Side-chain substitutions in a minibinder against an HPt domain protein

The target was an HPt domain-containing protein from Candidatus Roizmanbacteria.

Target sequence: MTNLDLAKYKSLYLKTAREHLIDLKKNLFQLNQNPTDQQLIYEVFRLFHSLKSQNYFMGFEKTANFCKALESFFRAIKEGKRNYDPTKSQVIQDTFTKLENSLANIEKDNTEIDLSQDIINLEEKLGVNMSS

Starting binder sequence: MSFEIDEDMVEKIRRILKKLIELYKRASGNPELREIVEDVAVKLIFKYGEMVEDVMFEFRREVR

Predicted complex (target, then binder):
């Protein structure tokens, strides 16, 4: 049995992930203007969830774990357990740069950036524990 | 709520992907068919896999 050659799907993965990041940036901008908009909250959650799933599928576990932390944060907001605080928008925007850097490294070298400290920093800046 | 999860859609995607896994397994002697099934399944996974993560990972294990 031949193993799945994930390398042949790298171009599709990168295109899809970058499209998700473009959409995330647009939705976050709109959410900052309307912080209680449940449709925007759901869409931001969904995009991080999709990025998480795609990264796990490709075997990019470090990038997937970073997306999982963001997914968990927005899931709590979607479920009404937290409110979205637009003064934390820069913290979320910085995560887009981190994700873009991991995608660029995957494109260049087929390796992820180690984002484990970035998860810890994100939790501290948002005042949450997203590990579970 | 209709914005979160469409249960009918989830079950349709699950059923389709399970059938693709079955077809992949039955096509063990046919690399051209396996390539077609794999391509269809991977594209479906990139579009809908987040709804059916358990089956998505089942496919990944079967094609390894």
């Amino acid at each position: 049995m031949t193993n799945l050659d994930l390398a042949k799907y790298k171009s599709l993965y990168l295109k899809t992930a970058r499209e998700h990041l473009i959409d995330l940036k647009k939705n976050l901008f709109q959410l900052n203007q309307n912080p209680t908009d449940q449709q925007l909250i759901y869409e931001v959650f969904r995009l991080f969830h999709s990025l998480k799933s795609q990264n796990y599928f490709m075997g990019f576990e470090k990038t997937a774990n970073f997306c999982k932390a963001l997914e968990s944060f927005f899931r709590a907001i979607k479920e009404g357990k937290r409110n979205y605080d637009p003064t934390k928008s820069q913290v979320i925007q910085d995560t887009f740069t981190k994700l873009e850097n991991s995608l660029a490294n995957i494109e260049k070298d087929n390796t992820e950036i180690d984002l484990s400290q970035d998860i810890i920093n994100l939790e501290e800046k948002l005042g949450v524990n997203m590990s579970s | 709520m209709s914005f979160e999860i469409d249960e009918d859609m989830v079950e349709k995607i699950r059923r389709i992907l399970k059938k693709l896994i079955e077809l992949y397994k039955r096509a063990s002697g046919n690399p051209e068919l396996r390539e077609i099934v794999e391509d269809v399944a991977v594209k479906l996974i990139f579009k809908y896999g987040e709804m059916v993560e358990d089956v998505m990972f089942e496919f990944r294990r079967e094609v390894r």

All structures and outcomes here were computed rather than measured, and real binding may differ from what the model expects.

The first mutant combined F46L and F57I, and predicted affinity fell. In the binder's second helix, Phe46 had packed against the target's Leu12, Tyr13, Gln54, Phe57 and Met58, with a backbone hydrogen bond to Gln54. The smaller leucine reached only Leu12 and Met58. In the third helix, isoleucine lost the contact that the binder's Phe57 had made with the target's Tyr56. Either loss of aromatic packing could have contributed.

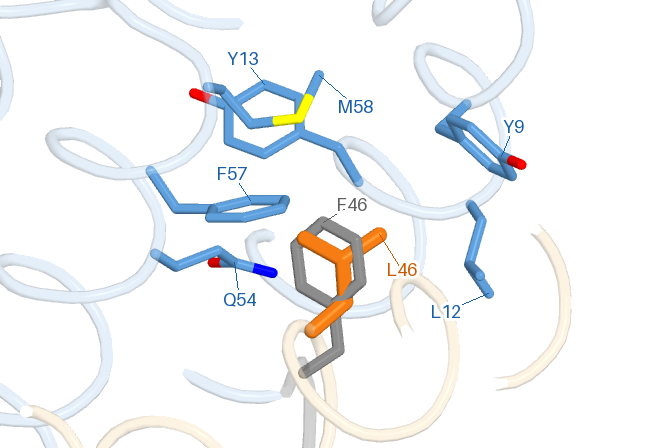
F46L beside the target's Leu12, Tyr13, Gln54, Phe57 and Met58, with the old side chain gray, the new one orange and target residues blue. Each close-up shows one of several predicted models, with close polar atoms joined by dashes; the text counts only contacts that most of the models share.

With E4D and E53N, predicted affinity fell sharply, and the model could not place the binder reliably. The binder's Glu4, in a loop, had only grazed the target's Tyr42, whereas Glu53, in the third helix, had formed a salt bridge with the target's Lys52 and a hydrogen bond with its Ser53. The shorter, uncharged asparagine was the likelier cause, although the substitutions were not separated.

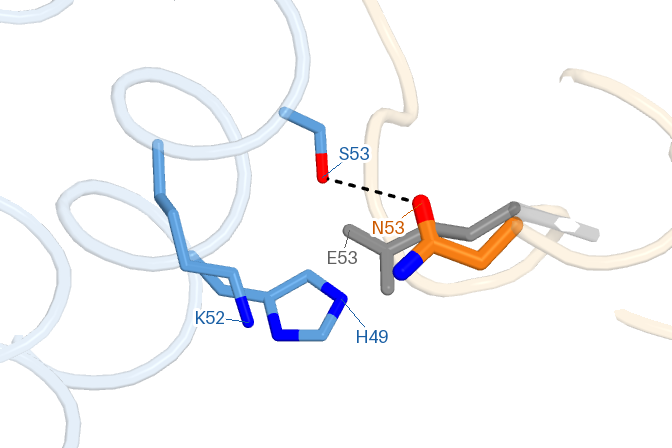
E53N with the target's His49, Lys52 and Ser53.

E38K had a positive predicted effect. The binder's Glu38, in the second helix, had packed against the target's Leu4 and Tyr9, hydrogen-bonded to Tyr9 and paired with Lys8. Lysine kept only the Tyr9 packing, and the binder's Val63 lost a backbone hydrogen bond to the target's Leu4. However, the binder's Glu35 now paired with Lys8, and its Asp39 hydrogen-bonded to Tyr9. These neighboring acids may have been better placed for those roles. This mutant became the parent sequence.

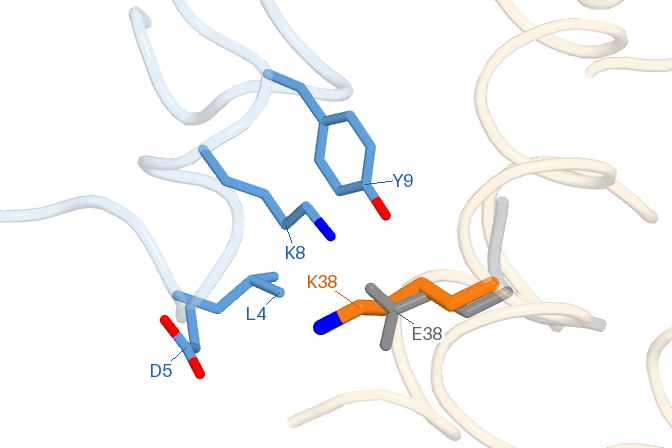
E38K with the target's Leu4, Asp5, Lys8 and Tyr9.

Predicted affinity fell for the mutant carrying S2V and K43A. Neither serine nor valine at binder position 2 made lasting contact with the target, and alanine in the second helix removed only a marginal contact between Lys43 and the target's Leu12. The contacts offered little explanation.

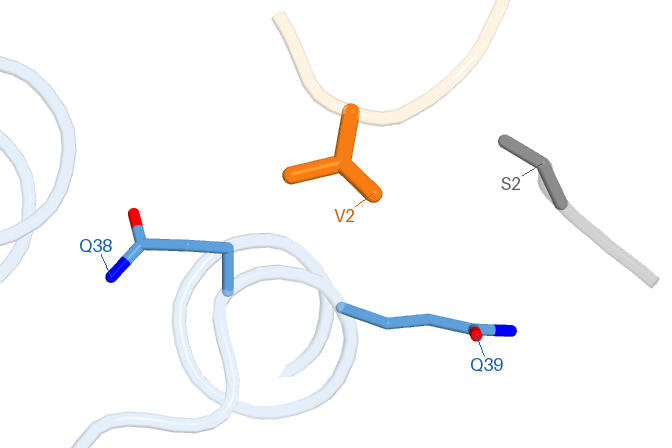
S2V near the target's Gln38 and Gln39, with the old binder superimposed on the new pose.

The predicted effect of V42F with R64W was negative. The binder's Val42, in the second helix, had rested on the target's Tyr9 and Phe57, and phenylalanine extended to Leu12 and Met58 as well. At the binder's C-terminus, tryptophan exchanged arginine's contact with the target's Leu4 for Asp5, Tyr9 and Phe57. Meanwhile, the binder's Phe46 shifted from the target's Leu12 to Thr16, and its Phe59 left the target's Phe57. The added bulk may have displaced existing packing.

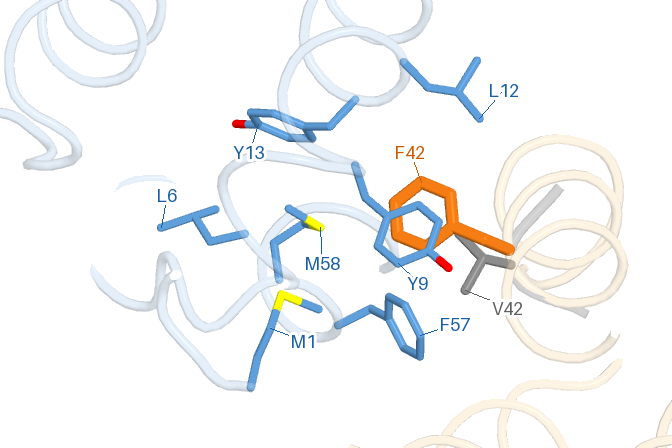
V42F among the target's Tyr9, Leu12, Phe57 and Met58.

K38I together with F46E brought a steep fall in predicted affinity and left no dependable model of the complex. The binder's Lys38 had packed on the target's Tyr9, while Phe46 had occupied a largely hydrophobic patch. Burying a carboxylate there would be costly, so F46E was the more plausible cause.

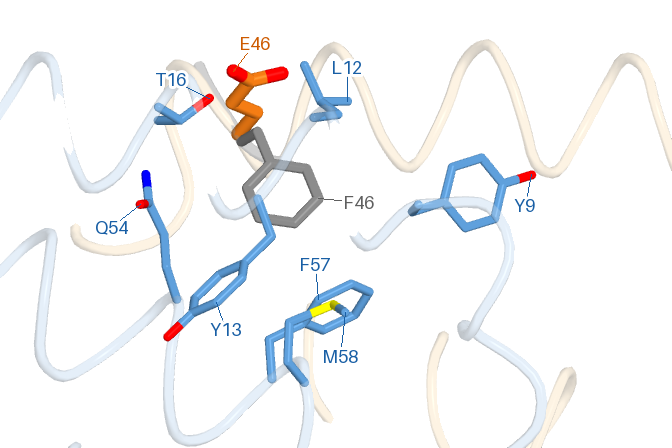
F46E superimposed on the parent's pose, near the target's Leu12, Tyr13, Phe57 and Met58.

M56H alone had a strongly negative predicted effect. In the binder's third helix, Met56 had packed against the target's Ser53 and Phe57, but histidine retained only Phe57. The binder's Phe46 gained contact with the target's Tyr9 but lost its backbone hydrogen bond to Gln54, and the binder's Glu53 lost both its hydrogen bond and packing with the target's Ser53. A rigid, polar ring apparently fitted less well than the flexible methionine.

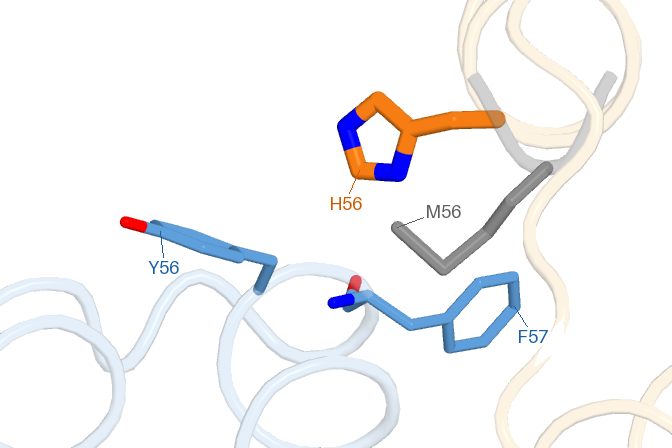
M56H beside the target's Tyr56 and Phe57, with the old binder superimposed on the new pose.

When F3V was paired with F46R, predicted affinity fell greatly and the binder's placement became uncertain. The binder's Phe3, in a loop, had only brushed the target's Tyr42 in this parent sequence. The damage more probably came from putting a charged arginine on the hydrophobic patch that Phe46 had covered.

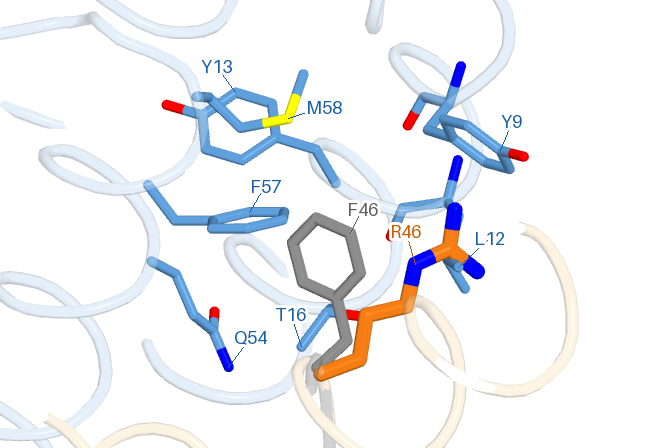
F46R superimposed on the parent's pose, near the target's Leu12, Tyr13, Phe57 and Met58.

Predicted affinity also fell steeply with E53Y. Tyrosine packed against the target's Lys52, Ser53 and Tyr56, but made neither the glutamate's salt bridge nor its hydrogen bond. The binder's Phe46 also lost its backbone bond to the target's Gln54, and the binder's Glu50 its packing on the target's Ser50. Together with the asparagine mutant, this suggested that position 53 needed its negative charge.

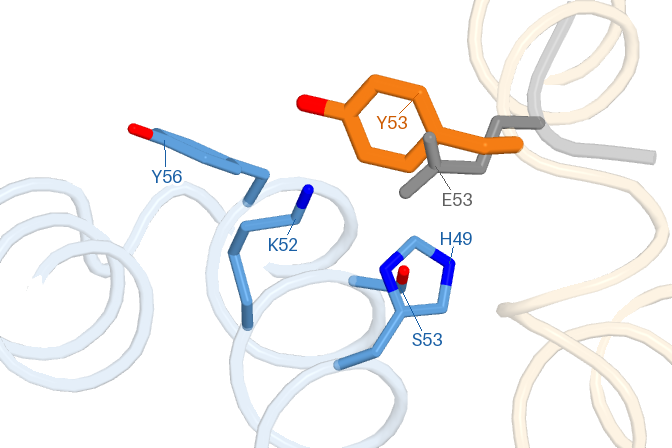
E53Y with the target's Lys52, Ser53 and Tyr56.

The combination of F46R and R64V had a large negative predicted effect, again without a reliable pose. The binder's terminal Arg64 had packed on the target's Leu4, a contact that valine might have disturbed. Still, F46R had now accompanied a steep fall with different partners, which pointed to the charge at position 46.

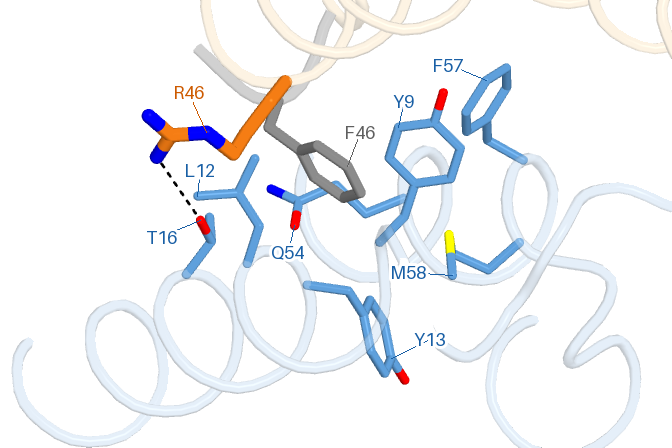
F46R with the target's Leu12, Tyr13, Gln54, Phe57 and Met58.

F46W caused a marked fall in predicted affinity. Tryptophan kept all of phenylalanine's packing partners and added packing and a hydrogen bond with the target's Thr16. However, the backbone bond to the target's Gln54 disappeared, and the binder's Lys38 no longer packed on the target's Tyr9. The larger ring may have pushed the helix out of position, so aromatic character alone seemed insufficient.

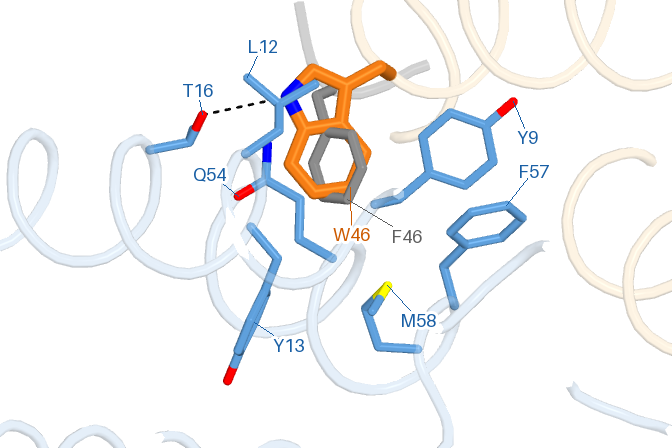
F46W with the target's Leu12, Tyr13, Thr16, Gln54 and Phe57.

Predicted affinity rose with I13V and E50Y. Binder position 13, in the first helix, had no persistent target contact with either side chain. In the second helix, Glu50 had formed a salt bridge with the target's Arg46, along with packing and hydrogen bonds to His49 and Ser50. Tyrosine hydrogen-bonded to Arg46 and packed against all three. The binder's Phe46 also gained packing on the target's Tyr9 and Thr16 while losing it on Gln54. A broad ring with a polar tip plausibly suited this surface, although I13V could have contributed indirectly. Both substitutions entered the parent sequence.

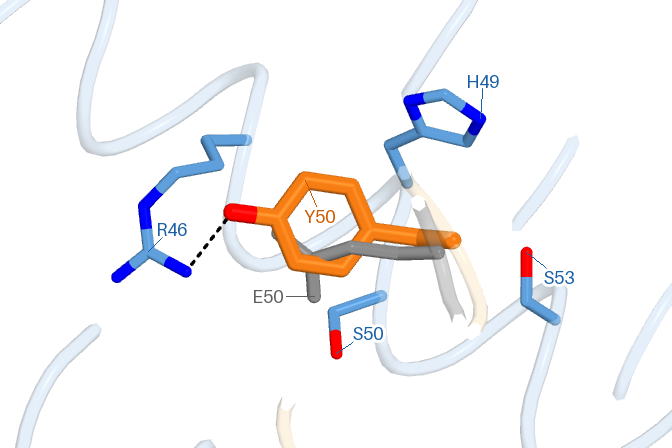
E50Y with the target's Arg46, His49 and Ser50.

For M56F, the predicted effect was strongly negative. Like histidine, phenylalanine kept contact with the target's Phe57 but not Ser53. The binder's Phe46 regained packing on the target's Gln54 but lost its backbone bond there, and the hydrogen bonds from the binder's Tyr50 and Glu53 to the target's Arg46 and Ser53 also broke. Since this ring was nonpolar, shape appeared to matter at position 56.

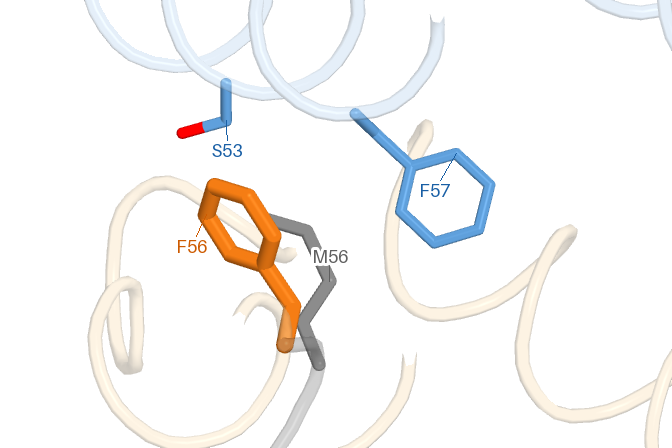
M56F with the target's Ser53 and Phe57.

K43P and R64Q together produced a rise in predicted affinity. In the binder's second helix, proline packed against the target's Leu12, which lysine had scarcely reached. The terminal glutamine settled on the target's Asn3, where arginine had made only glancing contact with Asn3 and Leu4. The binder's Asp39 lost its packing on the target's Tyr9. Proline often disrupts helices, but its compact nonpolar ring may have suited the leucine here. Neither substitution could be credited alone, and both were carried into the parent sequence.

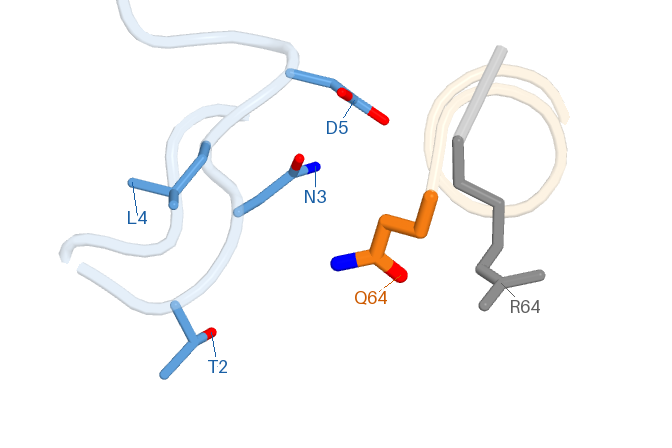
R64Q with the target's Thr2, Asn3, Leu4 and Asp5.

Introduced by itself, F57I had a negative predicted effect. Isoleucine again failed to keep contact with the target's Tyr56, and the binder's Glu53 lost its packing on the target's Ser53. The aromatic pairing therefore seemed useful in its own right.

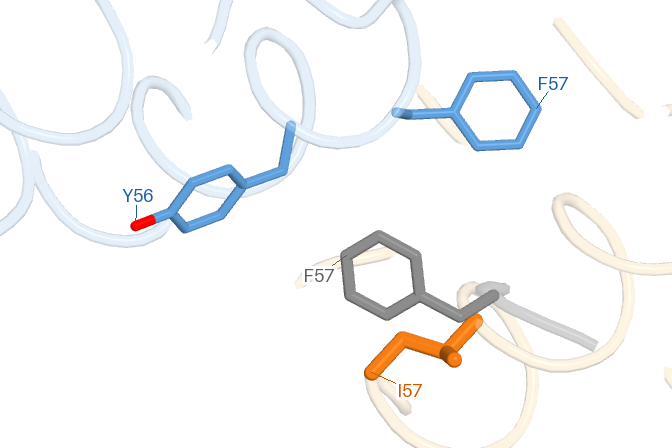
F57I with the target's Tyr56 and Phe57.

The mutant with Y50R and M56Q showed a large fall in predicted affinity, and no trustworthy pose emerged. Arginine replaced the binder's Tyr50 opposite the target's Arg46, inviting charge repulsion. Glutamine put a polar amide where the binder's Met56 had packed on the target's Ser53 and Phe57. Either could have been responsible.

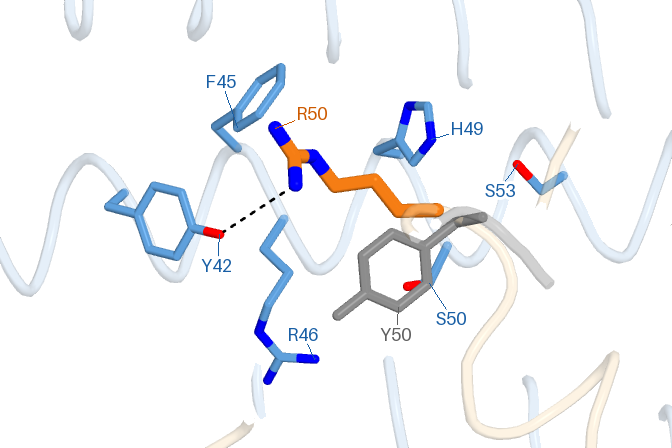
Y50R with the target's Arg46, His49 and Ser50.

With V42Q, predicted affinity fell substantially. Glutamine kept valine's contact with the target's Tyr9 but lost Phe57. The binder's Asp39 also lost its hydrogen bonds to Tyr9, and its Phe59 left the target's Phe57, although its Phe46 regained packing on the target's Gln54. Considered alongside the phenylalanine mutant, this suggested a preference for a small hydrophobic side chain.

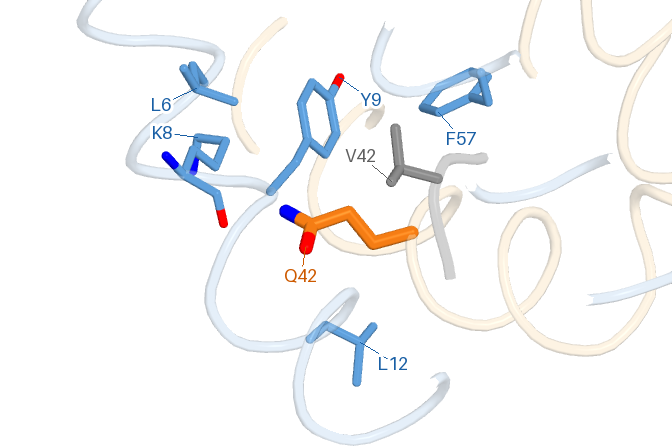
V42Q with the target's Tyr9, Leu12 and Phe57.

The best design carried I13V, E38K, K43P, E50Y and R64Q. Its predicted affinity was far above that of the starting binder, and its interface was modelled with confidence.

Final binder sequence: MSFEIDEDMVEKVRRILKKLIELYKRASGNPELREIVKDVAVPLIFKYGYMVEDVMFEFRREVQ

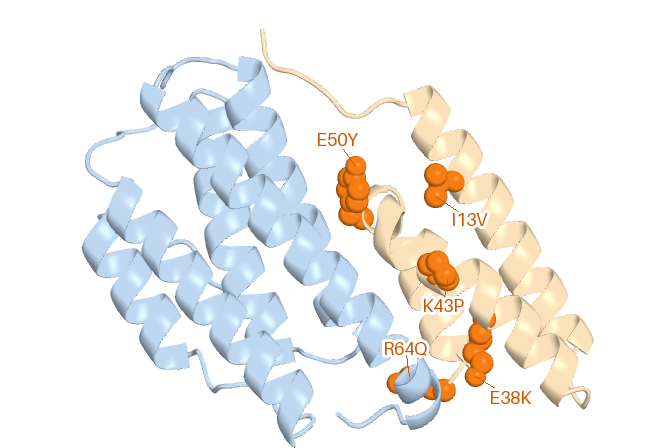
The final complex, with the target pale blue, the binder pale orange and the side chains that differ from the start shown as orange spheres.

The predictions favored a closely fitted hydrophobic center over the target's Tyr9, Leu12, Tyr13, Phe57 and Met58. On the binder, this meant phenylalanine at 46, a small nonpolar valine at 42 and a flexible methionine at 56, with Ile45, Phe59 and Arg60 also resting on the target's Phe57. The binder's own Phe57 supplied an aromatic partner for the target's Tyr56.

Around that center, the predictions favored glutamate at binder position 53 for the target's Lys52 and Ser53, and lysine at 38 with acids at 35 and 39 for the target's Lys8 and Tyr9. Tyrosine at 50 facing the target's Arg46, proline at 43 and glutamine at 64 were also favored, though each only as part of a double substitution. The changes to avoid were charged or polar groups in the hydrophobic center, a smaller or larger side chain at 46, rings at 56, loss of the acid at 53, and probably extra bulk at 42 or a positive charge at 50. Added contacts did not raise predicted affinity when they came at the expense of the hydrogen bonds to the target's Gln54 and Ser53.